The target was dynein axonemal light chain 1 from Haptophyta.

Target sequence: MTSCKEAIKDIEIDGKVAAEMEEVRLCPISNMKPLIVKMDNALSTLKKCRQLRMSSNAIAKIEGLAGCDSLVILSLARNNLKKIEGLNEISDSLEQLWLSYNQIGSFAGIEKLTNLQVLYASNNKIDKWPEVERLQGLPKLRELNLVNNPLYQKHDAEGNWRIEVIKRLEKLKNLDGSLIDDEERERAKAD

Starting minibinder sequence: MTRRERAATELRVLYDKFFKNDPKVPESFLDEVIKRLKALKSDKNLQVKLRKIVEDVAKEMKLDSKDINKTLFGDDELMEILRSN

Every structure and binding outcome described here was a computed prediction about the interface, and none was checked by experiment.

The first mutant changed the binder from D to Q at position 76 and from M to G at position 79. D76, in a loop, had rested against target R53 and W98 and hydrogen-bonded to target S55 and S75, while M79, in helix 5, only grazed target Y120. Computed binding fell steeply, and the starting design remained the incumbent. The mutant could not be placed reliably on the target. Removing a short, acidic side chain from beside an arginine and two serines was a plausible cause, although glycine could also have loosened helix 5.

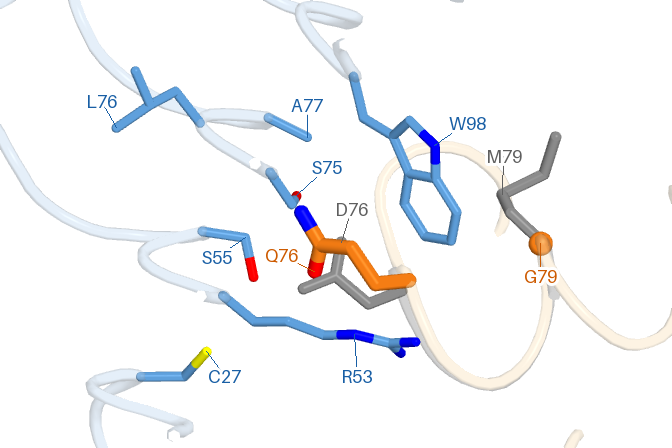
D to Q at position 76 and M to G at position 79, overlaid on the earlier pose near target R53, S55, S75 and W98, with old side chains gray, new ones orange and target residues blue. Throughout, dashed lines are the polar contacts of just the one model drawn; the text follows the consensus of the predictions, so the two can differ.

Next came F to Q at position 18 with D to L at position 76. F18, in helix 1, had leaned on target S30, away from the serines bonded to D76. The pair was predicted to weaken binding greatly and was dropped. No dependable complex emerged. Leucine, roughly the shape of aspartate, could accept no side-chain hydrogen bonds, which suggested that filling the space was not enough, though the missing phenylalanine may have contributed.

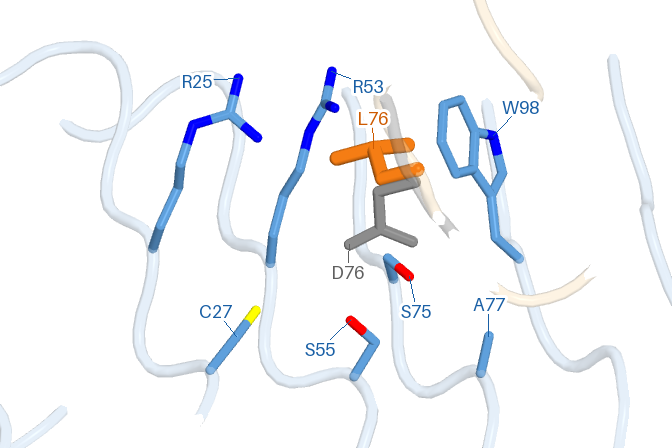
D to L at position 76, overlaid on the earlier pose among target R53, S55, S75 and W98.

The third mutant combined G to Y at position 74 with D to G at position 76. G74 shared a loop with the aspartate and had bonded to target R78 through its backbone. The predicted loss was large, and the binder's position became uncertain. The loop had probably been disturbed twice, by stripping away the carboxylate and by adding a ring where there had been no side chain.

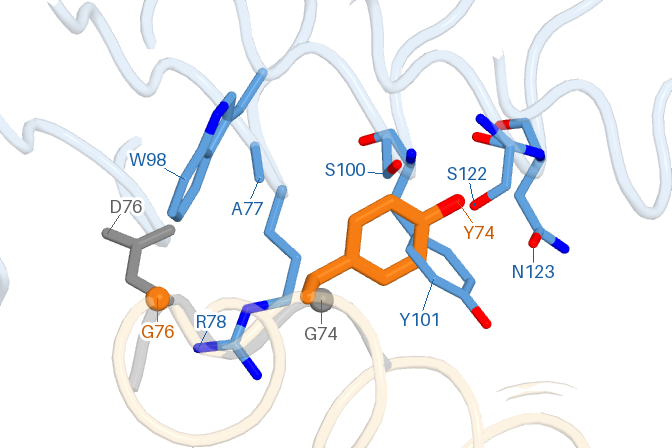
G to Y at position 74 and D to G at position 76, overlaid on the earlier pose near target R78, W98 and Y101.

Q to Y at position 47 was then paired with R to T at position 83. Q47, in helix 3, had hydrogen-bonded to target N145 and touched target G177, and R83, in the C-terminal tail, had sat near the like charge of target R142. Computed binding went up, and this mutant became the incumbent. Y47 kept the bond to N145 while lying against target N145 and D176, and T83 touched and hydrogen-bonded to target Y120. Elsewhere, binder N45 stopped packing against target S178, D75 lost its salt bridge to target R78, and S84 lost its bond to target N174. The broader surface of the tyrosine and the new contact with Y120 may have outweighed those losses, but their shares could not be separated.

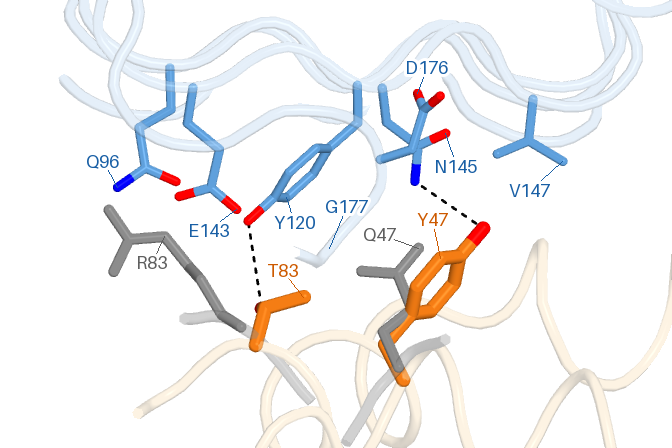
Q to Y at position 47 and R to T at position 83, with target Y120, N145, D176 and G177.

On that background, R to A at position 51 came with G to L at position 74. R51, in helix 3, had brushed target Y101, N123, V147 and N148, and G74 now made only light contact with target A77, R78 and Y101. Binding was predicted to weaken sharply, so neither was kept. There was no trustworthy pose, and such faint contacts hardly explained the size of the effect. The loop may have needed glycine's small size or backbone freedom.

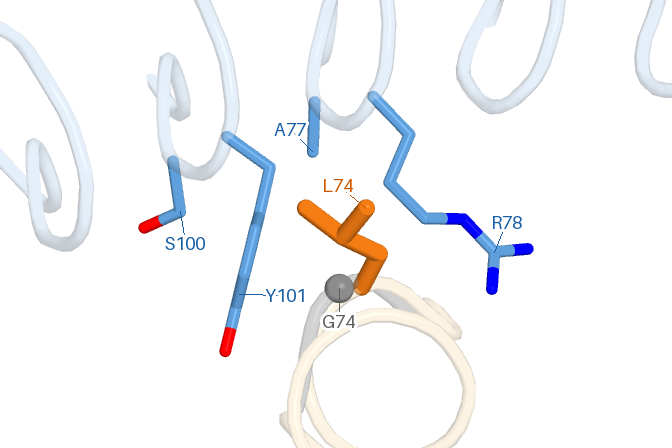
G to L at position 74, overlaid on the earlier pose beside target A77, R78, S100 and Y101.

The sixth mutant carried K to V at position 70 and E to Q at position 80. K70, in helix 4, had lain against target R78 and Y101, with a backbone bond to R78. E80, in helix 5, had formed salt bridges with target R25 and R53 and rested on target R53 and W98. The result was a predicted loss, and the incumbent stood. V70 reproduced the lysine's contacts and binder F73 gained one with target Y101, whereas Q80 kept its packing but lost both salt bridges. The missing charge was therefore the likelier cause.

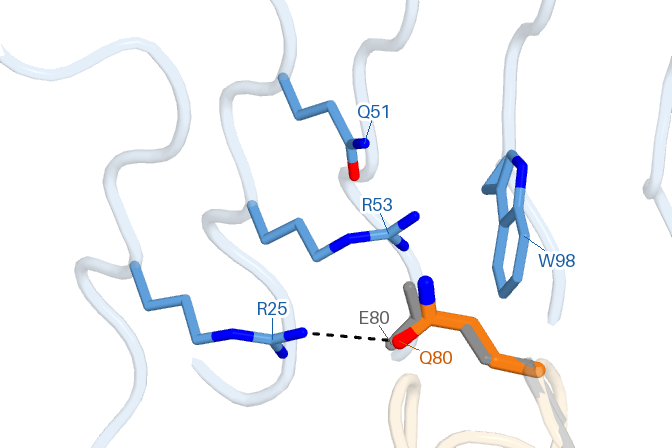
E to Q at position 80, with target R25, R53 and W98.

V to S at position 48 was tried with M to D at position 79. V48, in helix 3, had touched target G177, and M79 in this incumbent lay against target W98. Computed binding dropped a long way, and both were discarded. The binder docked differently, with S48 making no consistent contact and D79 forming salt bridges to target R25 and R53. New ion pairs apparently did not make up for two lost nonpolar contacts, and may have helped pull the binder out of place.

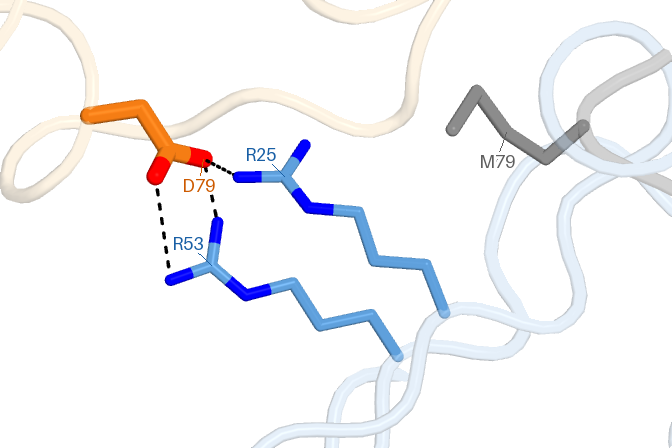
M to D at position 79 near target R25 and R53, with the old binder overlaid on the new pose.

The eighth mutant had Y to F at position 47 and D to E at position 76. Y47 had bonded to target N145 and covered target D176. D76 had packed against target R53 and W98, with a salt bridge to R53 and a hydrogen bond to target S75. These conservative substitutions brought a large predicted loss, and no convincing binding mode remained. Since the charge was preserved, the cause could have been glutamate's extra length, the missing tyrosine hydroxyl, or both.

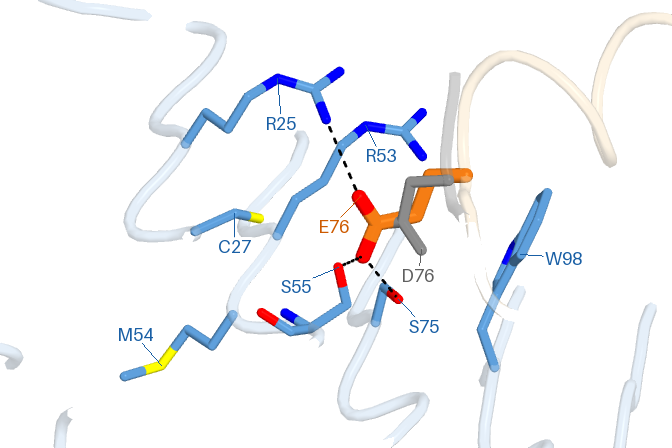
D to E at position 76, with target R53, S55, S75 and W98.

K to N at position 70 then accompanied D to Q at position 76, altering the residues that had rested on target R78 and Y101 and on target R53 and W98, respectively. Computed binding went far down, again without a reliable pose. Every replacement of D76 had now ended this way, whatever its companion, which pointed to the aspartate as an anchor even though it was never changed alone.

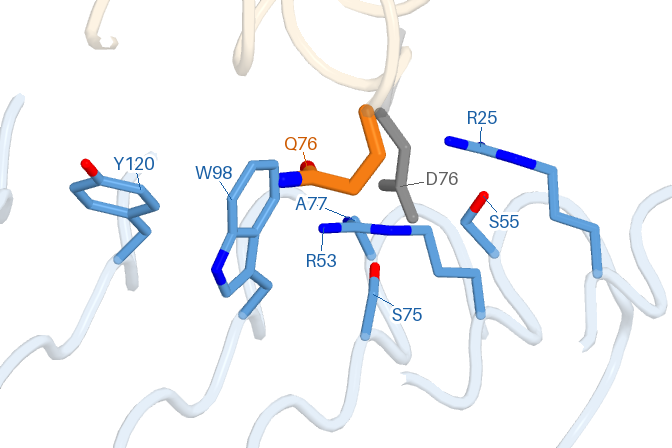
D to Q at position 76, overlaid on the earlier pose near target R53, S75, W98 and Y120.

The tenth mutant joined R to W at position 51 with E to D at position 77. R51 had skimmed the target around Y101 and N148, and E77, in helix 5, had lain against target R25 in a salt bridge. The combination was predicted to weaken binding severely and was set aside. W51 settled on target N148, and D77 paired with both target R25 and R53. Binder Y47 traded its bond to target N145 for one to target S122 and slid from target D176 to V147. Binder N45 gained a bond to target S178, but M79 left target W98. With the acid at position 77 still engaged, the bulky indole seemed the likelier source of trouble, perhaps by displacing helix 3.

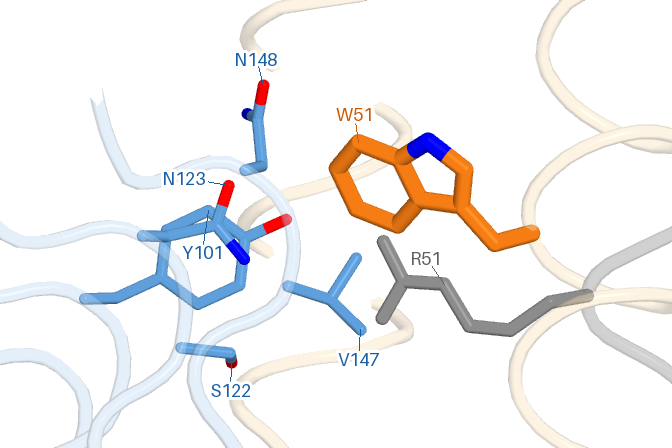
R to W at position 51, with target Y101, S122, N123, V147 and N148.

D to E at position 75 and E to Q at position 77 followed. The loop residue D75 had only grazed target R78, while E77 had held its salt bridge to target R25. Computed binding went down, leaving the incumbent unchanged. E75 found a hydrogen bond to target S56, but Q77 scarcely reached R25, and binder T71 lost its backbone bond to target R78. Neutralizing an acid that faced this basic patch probably cost more than the new bond returned.

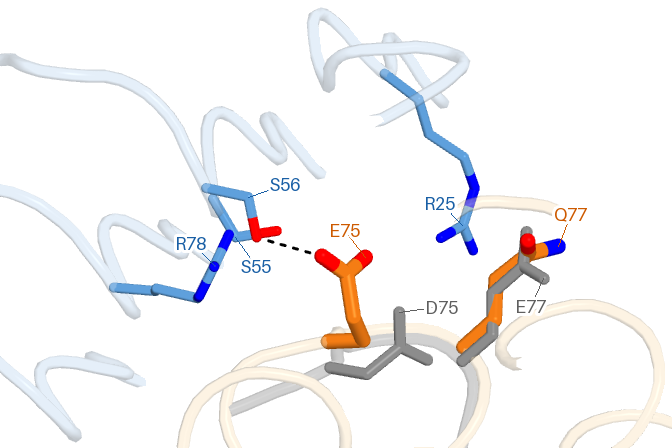
D to E at position 75 and E to Q at position 77, with target R25, S56 and R78.

The twelfth mutant made Y to V at position 47 and E to M at position 80. Y47 had engaged target N145 and D176, and E80 had bridged target R25 and R53. A predicted loss followed, and neither was retained. V47 had no stable partner, presumably being too short, and M80 lay against target R53 and W98 without the salt bridges. Either deficit could have accounted for the decline.

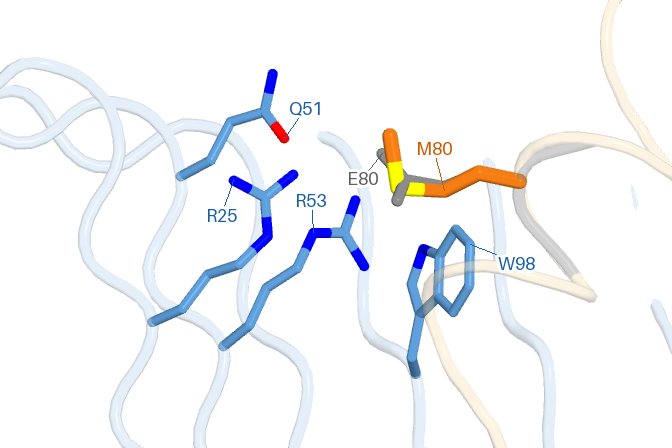
E to M at position 80, with target R25, R53 and W98.

N to S at position 69 was combined with S to E at position 84. N69, in helix 4, had bonded through its backbone to target Y101, and S84, in the tail, had no lasting contact. The pair was predicted to strengthen binding and was carried forward. S69 kept the backbone bond, and E84 likewise found no steady partner. Farther off, binder R51 gained hydrogen bonds to target Y101 and N123 and F73 settled against target Y101, while T71 and T83 lost their bonds to target R78 and Y120, respectively. Contacts at the substituted positions did not explain the gain, which may have been indirect.

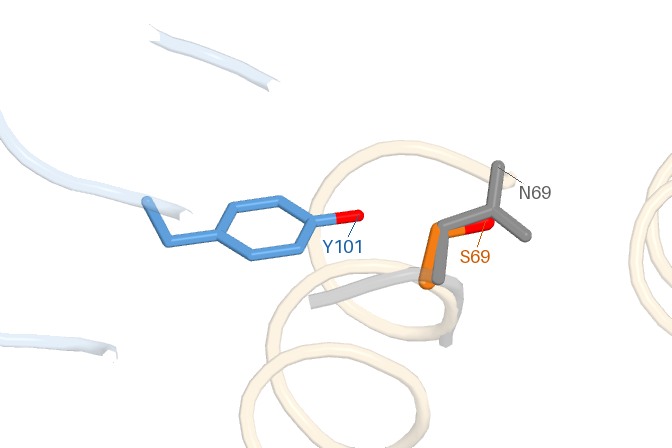
N to S at position 69, beside target Y101.

The new incumbent received T to A at position 71 and T to R at position 83. T71, in helix 4, had lightly touched target R78, and T83 had rested on target Y120. This gave a predicted gain, and the mutant took over as incumbent. The binder shifted, and the restored R83 formed a salt bridge with target E143 despite lying near target R142. Target R78 gained bonds to the backbones of binder K70 and A71 and a salt bridge with binder D75. Y47 moved from target D176 to V147, and F18 left target S30 and N31. The smaller alanine may have let helix 4 settle around R78. Because arginine had been removed in one gain and restored in another, its value probably depended on its surroundings.

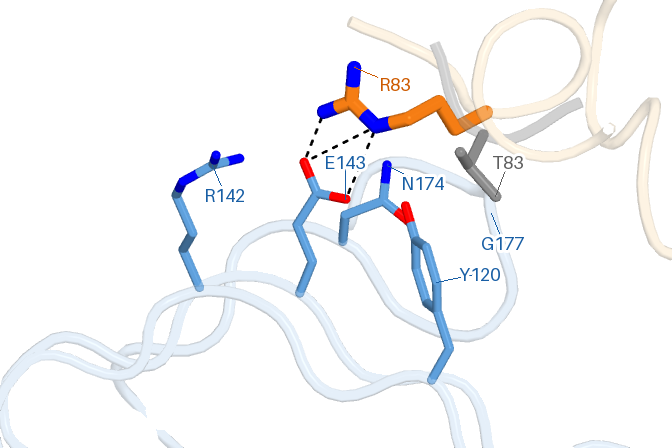
T to R at position 83 near target Y120, R142 and E143, with the old binder overlaid on the new pose.

K to R at position 17 was then tested with R to Y at position 83. K17, in helix 1, had made no regular contact, whereas R83 had paired with target E143. Computed binding declined, and the incumbent stayed. In a shifted pose, R17 bonded to the backbone of target P28 and touched target I29 and S30, and Y83 lay on target Y120 and bonded to target N145. These additions apparently did not repay the loss of the E143 salt bridge, of binder D75's bridge to target R78, and of D76's bond to the backbone of target S100.

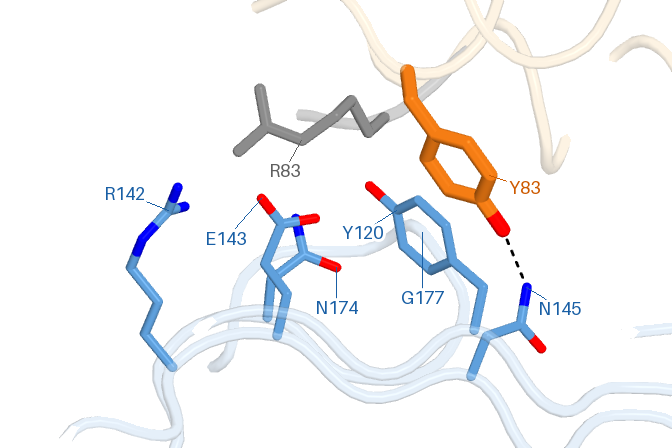
R to Y at position 83, with target Y120, R142, E143 and N145.

Another mutant introduced R to E at position 83 and N to E at position 85. R83 had been the partner of target E143, and the terminal N85 had just brushed target L179. Binding was predicted to weaken greatly, and the pair was rejected. E83 bonded to target Y120 but faced the like charge of E143, and E85 held no steady contact. The binder shifted, with D76 leaving target S100 and Y120 for target R53. Turning an attraction into a repulsion at the tail may thus have unsettled the anchoring loop as well.

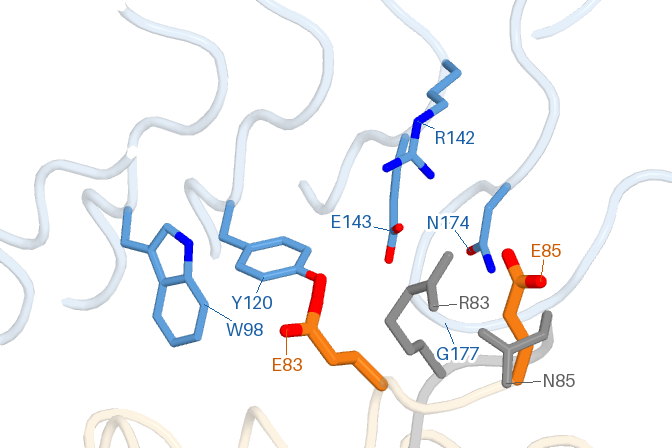
R to E at position 83 and N to E at position 85, with target Y120, R142 and E143.

Y to Q at position 47 and E to S at position 84 put back two starting residues. Y47 had bonded to target N145 and lain against target N145 and V147. E84, in the incumbent's pose, had bonded through its backbone to target N174 and G177, packed against target S178 and L179, and bonded to the L179 backbone. The predicted loss was large, so the reversions were not adopted. Q47 still bonded to N145 and touched G177, but S84 hardly reached N174. As the binder shifted, R51 lost its bonds to target Y101 and N123, and D76 exchanged its bond to the target S100 backbone for a salt bridge to target R53. Tyrosine, glutamate or both had probably helped hold the incumbent's orientation.

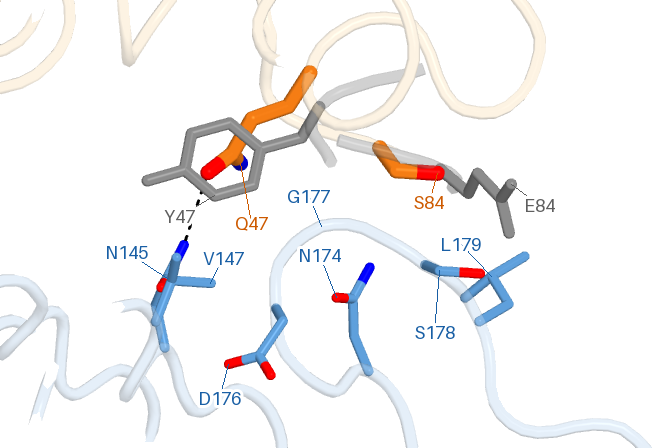
Y to Q at position 47 and E to S at position 84, with target N145, V147, N174, G177, S178 and L179.

G to N at position 74 came with E to I at position 80. G74 had lightly touched target A77, R78, S100 and Y101, and E80 by now only grazed target W98. Computed binding fell heavily, and the incumbent was kept. The binder took up a different pose, in which N74 bonded to target S122 and N145 and touched target V147, while I80 lay on target W98 and Y120. E80 had no salt bridges to lose here, so the result fitted better with a need for glycine in the loop, although isoleucine could also have drawn the binder toward the aromatic patch.

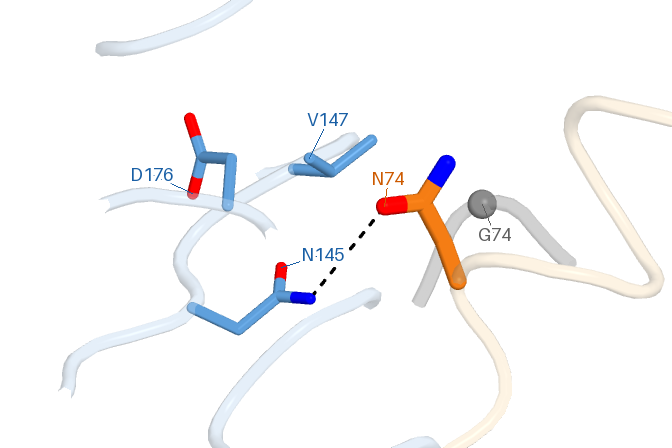
G to N at position 74 near target N145, V147 and D176, with the old binder overlaid on the new pose.

The best design overall was the fourteenth mutant, a large predicted gain over the start with a confidently modelled interface. It carried Q to Y at position 47, N to S at position 69, T to A at position 71 and S to E at position 84, with position 83 back at its original arginine.

Final sequence: MTRRERAATELRVLYDKFFKNDPKVPESFLDEVIKRLKALKSDKNLYVKLRKIVEDVAKEMKLDSKDISKALFGDDELMEILREN

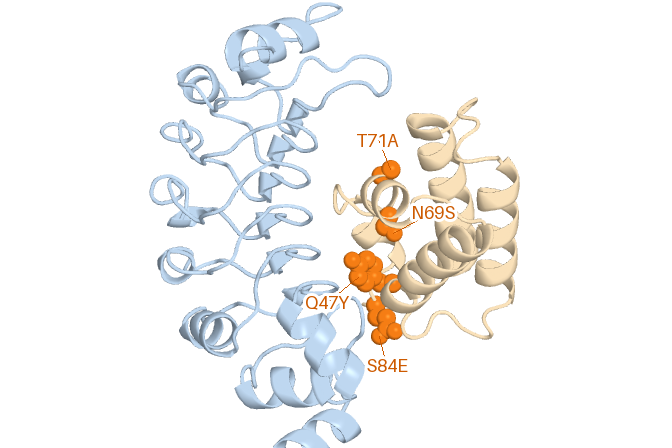
The whole final complex, with the target pale blue, the binder pale orange and side chains that differed from the start as orange spheres.

Since substitutions always came in pairs, the preferences of single positions remained inferences. Most consistently, the predictions favored a binder loop with glycine at position 74 and aspartate at position 76, the latter finally resting on target W98 and Y120 and bonding to target S100. They also favored acids facing the target's arginines: D75 at target R78, E77 at target R25 and R53, and E80, which bridged that same pair in an earlier pose. Helix 4 held target R78 through the backbone at positions 70 and 71, and the small S69 and A71 each accompanied a predicted gain.

In helix 3, the favored residues were tyrosine at position 47, offering a hydrogen bond and a ring to target N145 and V147, and arginine at position 51, reaching target Y101, S122 and N123. The nonpolar V48 and M79 seemed worth retaining. In the tail, the final pose favored arginine at position 83 against target E143 and glutamate at position 84 along target N174 to L179. The predictions argued against replacing D76 even conservatively, adding a side chain at position 74, neutralizing the helix 5 acids, placing an acid at position 83, or gaining new contacts at the cost of moving these anchors.